The starting design is a nanobody modelled against a DUF4286 family protein. Its three CDR loops meet a target helix, and CDR3 also runs alongside a neighboring strand.

Target: MIYEVTVRVESHRNGDWVMWIHPHVSRVLATGCFHKATVEQALTNEPADIYEYVIRYSFCHLNDFYRYERDHAAAMRLEGIQFFGNAISATRRLLKQIS

Starting design: DVQLVESGGGLVQPGGSLRLSCAYSGSGVIIIIVDWYRQAPGKERELVAGIERGGPGYADSTNYADSVKGRFTISRDSAKNTVYLQMNSLKPEDTAVYYCNAVAMRGSTFELYWGQGTQVTVSS

In silico complex, binder last:
């Protein structure tokens, strides 16, 4: 199962975000709720001053995600808000592999 | 493939010392975070100490449970992909199986690994 986070980053903060995201993803994994993550840049058409990234966190059981949402999610989201404010925005969805 | 191996456990008298090692094997892997946990019989696993890799030119960040501050020291040897837990002034209540847990990066992929554990016994 995948917890997908799509992040849009204003270009003037993009360099900071690229350096910041590695330790941030590592701290999310250290919660023990997810066992793997990938970080990728979207190559689709975006406004010239916006970058888009997709972070995919892998987990085995819905209870792992429920534990993350209950115990950790607010703190992890606050890390991004405190450092970037309105320069980033994010959307989130859960995905199940069907093949 | 990637393996995470603890070593250095054993039997020691109260007041003694042990050094645990958490070695990581795998080509092209960077260890980002290592946490040591311990679990005594009939108890929940608890965080003991953690170390997060600093960036180039930056020091590593460390943290400790209150019960071990001043007695335990976590450190990293980046050339050997190994994290150490130096345990001094050991007490009977430190008796547990000690596990290392690591977040590692290869390319754009991050993975969480658990070791198999190493027994530490402090007997009076």
């Amino acid at each position: 199962m995948i917890y997908e986070v799509t992040v849009r980053v204003e270009s003037h903060r993009n360099g900071d975000w690229v350096m910041w995201i590695h330790p941030h993803v590592s701290r999310v994994l250290a919660t023990g709720c997810f066992h793997k993550a990938t970080v990728e840049q979207a190559l689709t058409n975006e406004p010239a001053d916006i970058y888009e990234y997709v972070i995919r966190y892998s987990f085995c059981h819905l209870n792992d995600f429920y534990r993350y949402e209950r115990d950790h999610a607010a703190a992890m989201r606050l890390e991004g808000i405190q450092f970037f404010g309105n320069a980033i925005s994010a959307t989130r969805r859960l995905l199940k592999q069907i093949s | 493939d990637v393996q995470l191996v603890e070593s250095g456990g054993g039997l020691v008298q109260p007041g003694g010392s042990l050094r645990l090692s958490c070695a990581y094997s795998g080509s092209g892997v960077i260890i980002i975070i290592v946490d040591w946990y311990r679990q005594a019989p009939g108890k929940e696993r608890e965080l003991v100490a953690g170390i997060e890799r600093g960036g180039p030119g930056y020091a590593d960040s460390t943290n400790y449970a209150d019960s071990v501050k001043g007695r335990f020291t976590i450190s990293r040897d980046s050339a050997k992909n190994t994290v150490y837990l130096q345990m001094n002034s050991l007490k009977p209540e430190d008796t547990a199986v000690y596990y290392c847990n690591a977040v590692a990066m290869r390319g754009s992929t991050f993975e969480l690994y658990w070791g198999q554990g190493t027994q530490v016994t402090v007997s009076s």

Binder I32, I33, V103 and M105 rest on the helix, and binder E52 forms a salt bridge with target R27. Binder S108, F110 and L112 make backbone hydrogen bonds with target V39, A37 and H35, respectively. Numbering is sequential along each chain, with no antibody scheme. All structures and changes in binding here come from computation, not experiment.

Q: What happens with I33F in CDR1 and F110Y in CDR3?

A: The pair is predicted to be strongly deleterious. In the parent sequence (the best design so far), I33 touches target S26, R27 and A30, and F110 lies against target H22, V25 and A37. Larger side chains may crowd these sites, but the design cannot be placed reliably, and neither swap can be singled out.

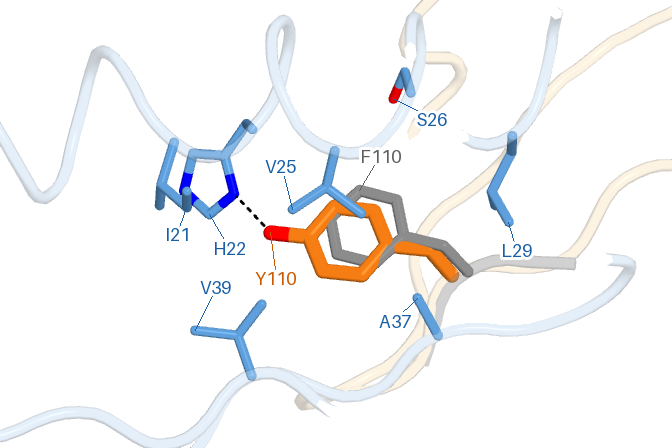
F110Y near target H22, V25 and A37, with the old side chain gray, the new one orange and target residues blue. The close-ups each come from a single predicted structure, whose polar contacts are dashed; the text goes by what most predictions agree on, which may be fewer bonds.

Q: How does S108D in CDR3 fare?

A: It is computed to be highly unfavorable. Serine bonds to target V39 through its backbone, which aspartate could also do. No dependable structure emerges, so the contacts leave this result unexplained.

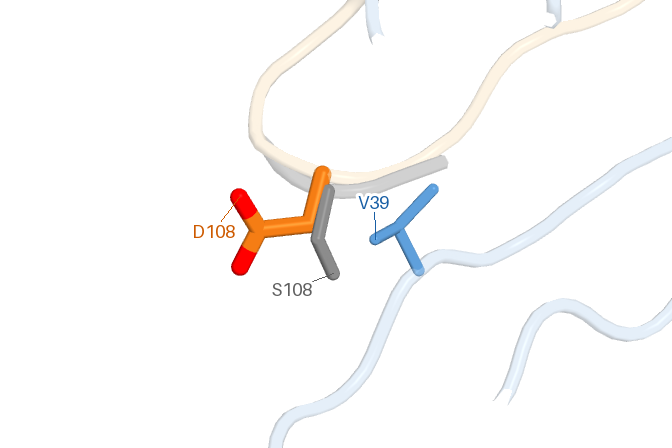
S108D beside target V39.

Q: What about V103E with L112P, both in CDR3?

A: This design is predicted to be very harmful to binding, and its placement is uncertain. V103 sits against target S26, L29 and A30, a largely nonpolar patch that probably suits a charge poorly. Proline lacks an amide hydrogen and could disrupt backbone pairing with target H35.

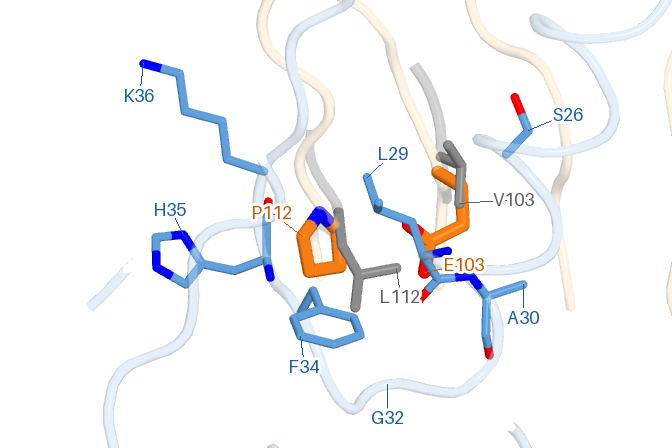
V103E and L112P laid onto the earlier pose, near target L29, A30 and H35.

Q: What does G54Y in CDR2 do?

A: The swap is predicted to be beneficial and joins the parent sequence. Glycine makes no lasting contact, whereas tyrosine reaches target P23. Aromatic rings pack well on proline, which may outweigh lost packing on target A30 and H35.

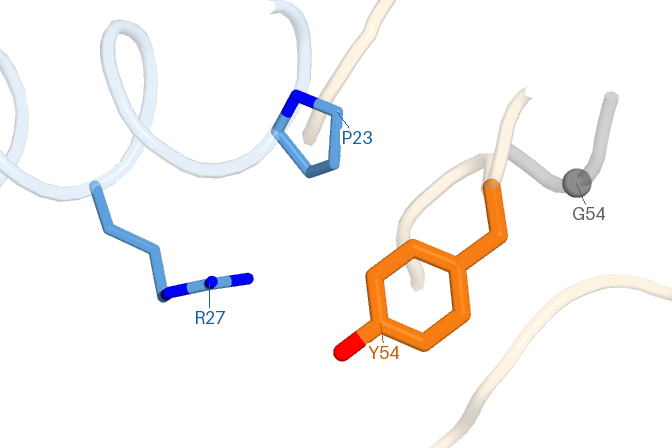
G54Y near target P23 and R27, with the old binder laid onto the new pose.

Q: How does M105R in CDR3 compare?

A: It is computed to be unfavorable, so methionine stays. Both side chains lie against target H22, and binder V103 regains target A30, so the contacts do not account for the decline.

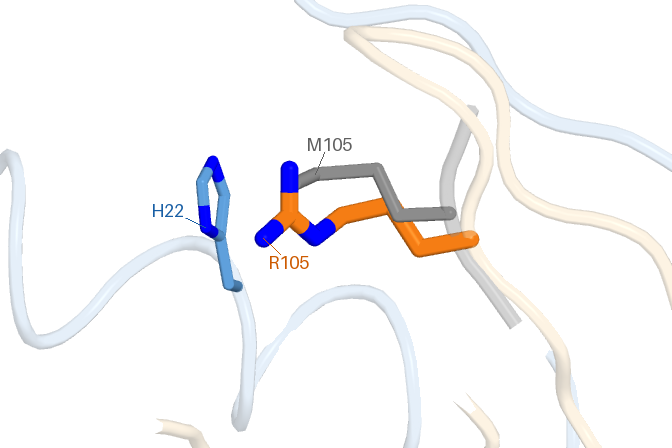
M105R beside target H22.

Q: What follows from F110Q?

A: The effect is predicted to be strongly deleterious. Phenylalanine now touches target H22, V25, A37 and V39. Glutamine keeps the backbone bond and adds hydrogen bonds to target H22 and S26, but packs only against target V25 and S26. Binder M105 also loses target H22. The polar bonds apparently cannot replace the ring's broad nonpolar surface.

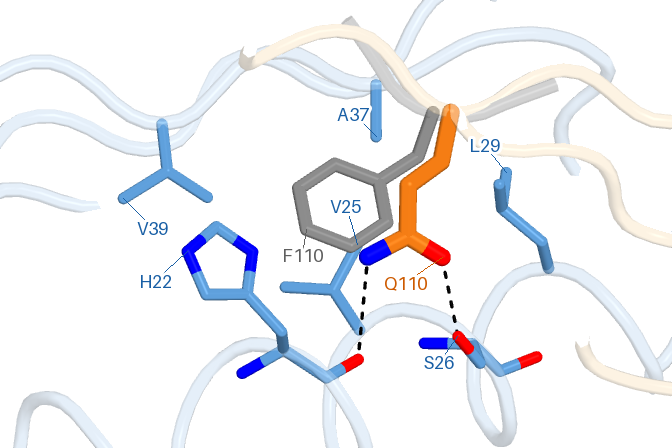
F110Q among target H22, V25, S26 and A37.

Q: And F110S together with L112I?

A: The combination is computed to be very unfavorable, with no trustworthy bound arrangement. In the parent sequence, L112 only grazes target L29, A30, G32 and H35. Losing the well-packed F110 ring is thus the likelier cause, though this design does not isolate it.

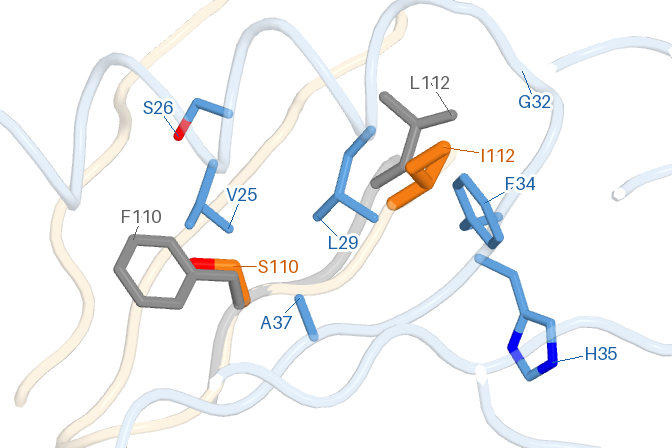
F110S and L112I near target V25, L29, H35 and A37.

Q: What comes of I33L with L112F?

A: They are predicted to be very harmful. Leucine keeps target S26 and R27 and adds A30, while phenylalanine settles against target L29 and A30 and bonds to the backbone of target H35. These fuller contacts do not explain the loss.

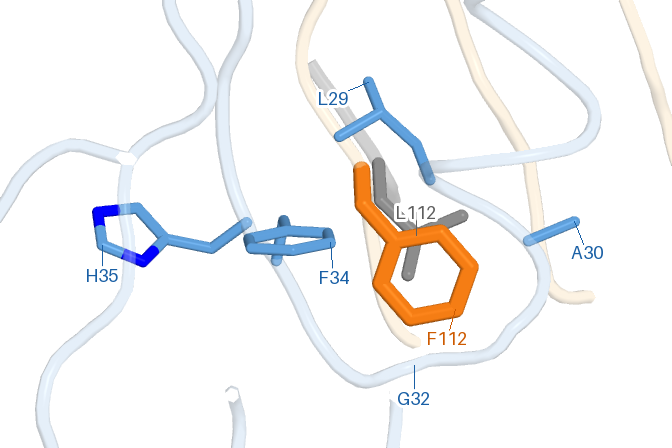
L112F near target L29, A30 and H35.

Q: How does T109V in CDR3 fare?

A: This swap is computed to be strongly unfavorable. Threonine touches target K36 and T38, while valine, with a methyl replacing the hydroxyl, keeps only K36. That loss may matter in this parent sequence, but it seems small for so large an effect.

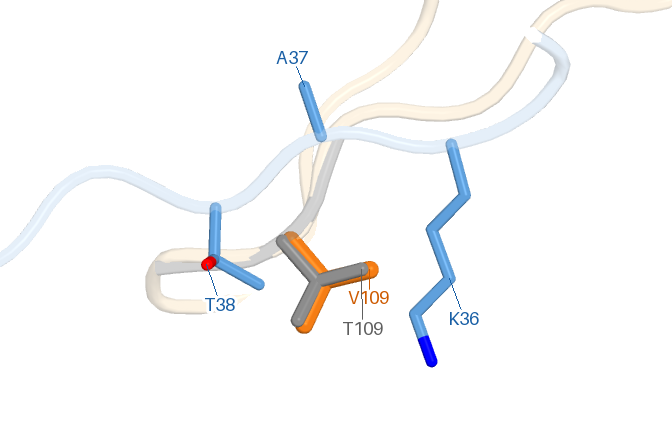
T109V beside target K36, A37 and T38.

Q: What if I32M in CDR1 accompanies M105R?

A: The pair is predicted to be helpful, and both are carried forward. Position 32 still touches target H22 and S26, and position 105 still touches target H22. Binder E52, V103 and L112 gain packing on target R27, A30 and H35, respectively, while F110 loses target V39. Since M105R alone is unfavorable, flexible methionine appears to make the difference, by itself or together with arginine.

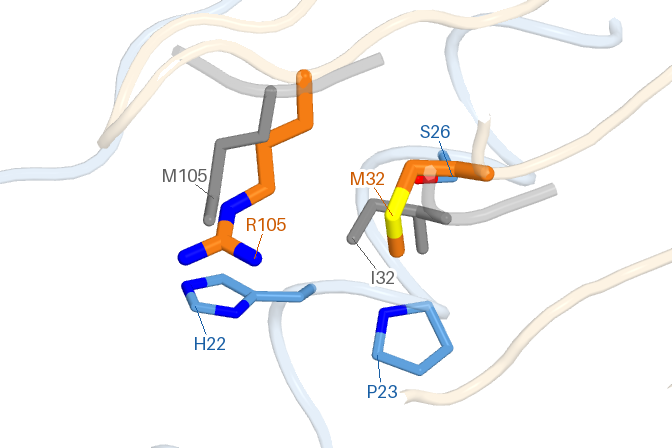
I32M and M105R near target H22, P23 and S26.

Q: What is the effect of R105K with L112Y?

A: It is predicted to be severely deleterious. In the parent sequence, R105 lies against target H22 and L112 against target H35. Tyrosine may fit poorly where leucine sits, but without a credible structure either swap could be responsible.

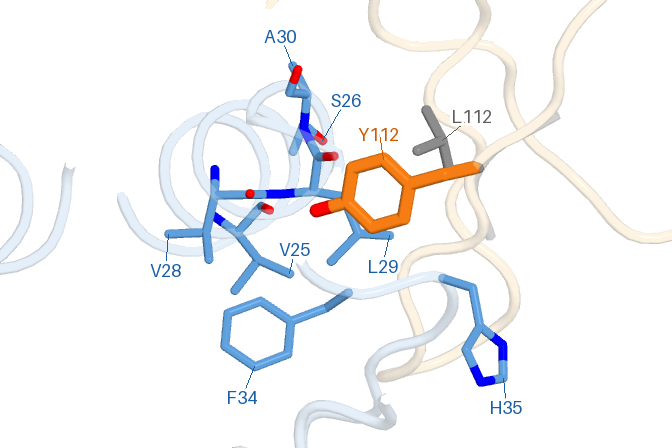
L112Y laid onto the earlier pose, near target L29, A30 and H35.

Q: What does S108L do?

A: Leucine is computed to be unfavorable. The backbone bond to target V39 survives, and the larger side chain gains no contact, perhaps leaving nonpolar surface exposed.

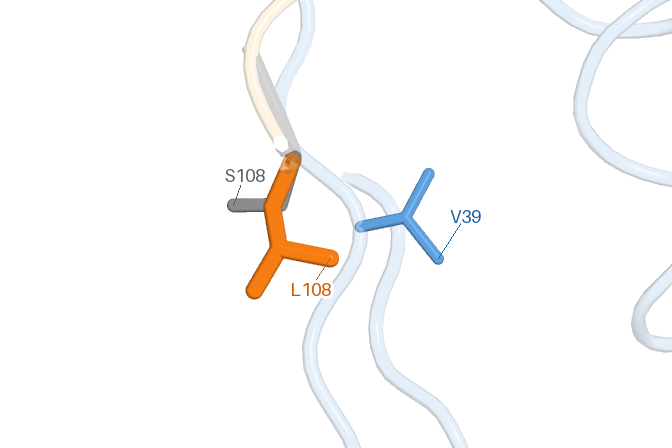
S108L beside target V39.

Q: How do Y54K and S108D fare together?

A: This design is computed to be favorable and becomes the parent sequence. Aspartate keeps the backbone bond to target V39, packs against it and hydrogen-bonds to target H22. Lysine gives up target P23 and sits near the like-charged target R27, while binder T109 loosens from target K36 and T38. Aspartate's contacts look useful, yet S108D alone is strongly unfavorable in the starting design, so the credit belongs to the pair in this setting.

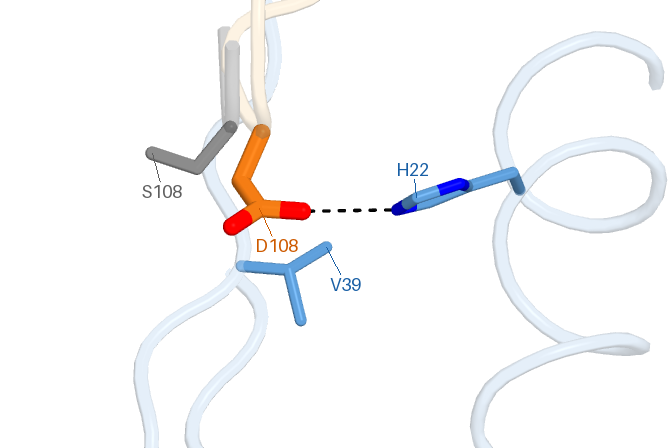
S108D with target H22 and V39.

Q: What about T109E?

A: It is predicted to be neutral, and threonine stays. Threonine now only brushes target K36, A37 and T38, and glutamate skims the latter two. Such loose contact may be why the charge matters little.

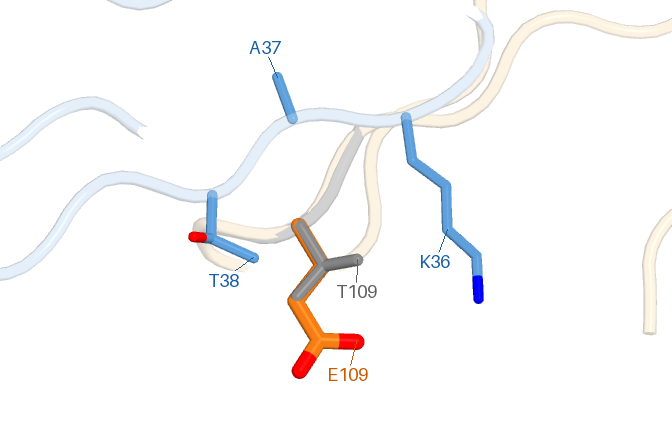
T109E beside target K36, A37 and T38.

Q: What happens with P56L in CDR2 and R105F?

A: Together they are predicted to be harmful. Leucine loses proline's contact with target M19. Phenylalanine still touches target H22 but cannot supply arginine's hydrogen bond, and binder D108 loses its hold on target H22 and V39. Either change may contribute.

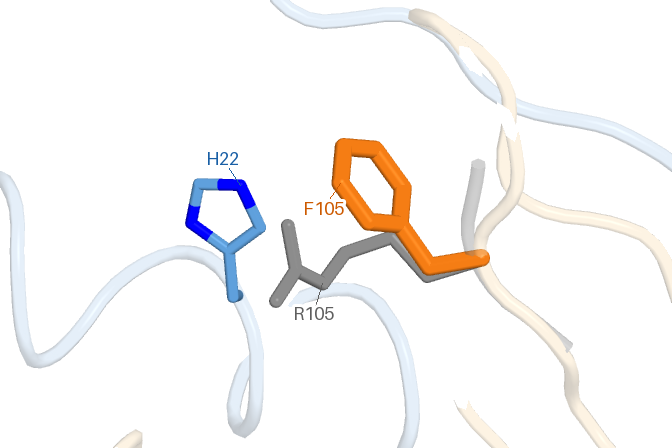
R105F beside target H22.

Q: How does D35S in CDR1 combine with T109V?

A: The pair is predicted to be beneficial, and both swaps are kept. Before and after, position 35 only grazes target A30, and position 109 the target strand. Binder framework residue Y37 gains a hydrogen bond to the backbone of target A30, while M32 loses target P23. Removing aspartate's charge might let Y37 settle, but neither swap is tested alone in this parent sequence.

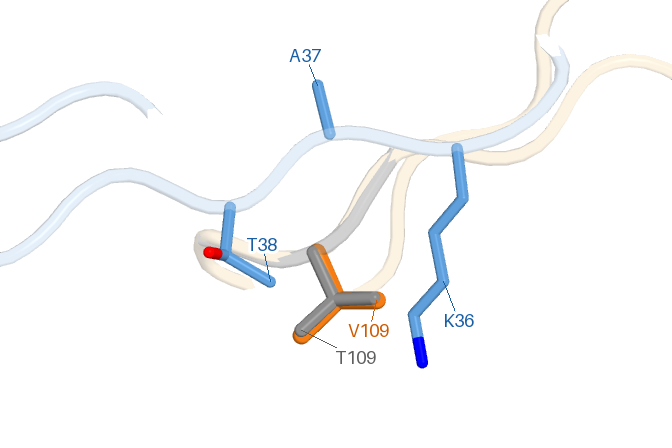
T109V near target K36, A37 and T38.

Q: What does I33H do?

A: Histidine is computed to be unfavorable, so isoleucine stays. Of isoleucine's contacts with target S26, R27 and A30, only A30 remains. A flat, polar ring probably follows the helix surface less closely.

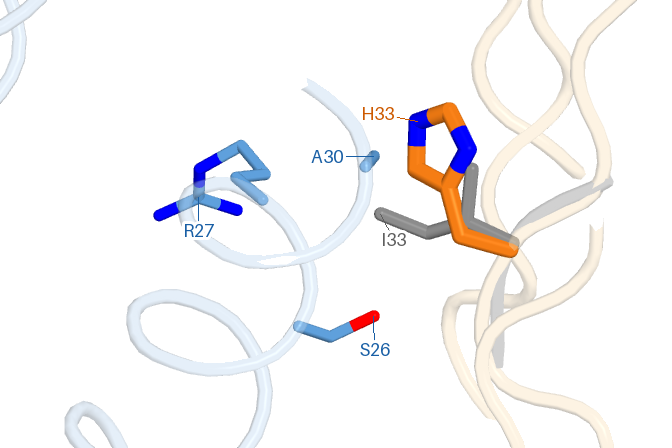
I33H near target S26, R27 and A30.

The best design overall carries I32M, D35S, G54K, M105R, S108D and T109V. It is predicted to bind far better than the start, with a confidently modelled interface.

Final design: DVQLVESGGGLVQPGGSLRLSCAYSGSGVIIMIVSWYRQAPGKERELVAGIERKGPGYADSTNYADSVKGRFTISRDSAKNTVYLQMNSLKPEDTAVYYCNAVARRGDVFELYWGQGTQVTVSS

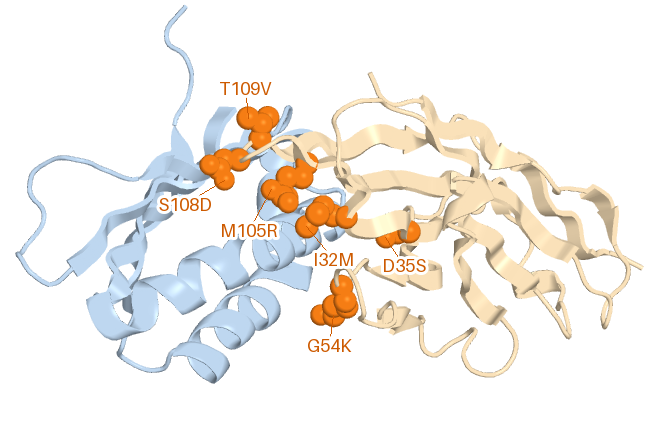
The final complex, with the target pale blue, the binder pale orange and side chains that differ from the start as orange spheres.

Against this target, the predictions favor a binder that pairs its backbone with the strand at binder positions 108, 110 and 112 and covers the helix with nonpolar M32, I33, V103, F110 and L112. The evidence is clearest for phenylalanine at 110 and isoleucine at 33. Around that core they favor polar partners: R105 and D108 for target H22, E52 for target R27, and Y37 for the backbone of target A30 and T31. M105R, S108D and T109V appear in improved designs only alongside other swaps, so they are best kept in that context. The predictions argue against polar replacements at 33 or 110 and leucine at 108. Less certainly, since these come only in pairs, they also disfavor a charge at 103 and replacing leucine at 112.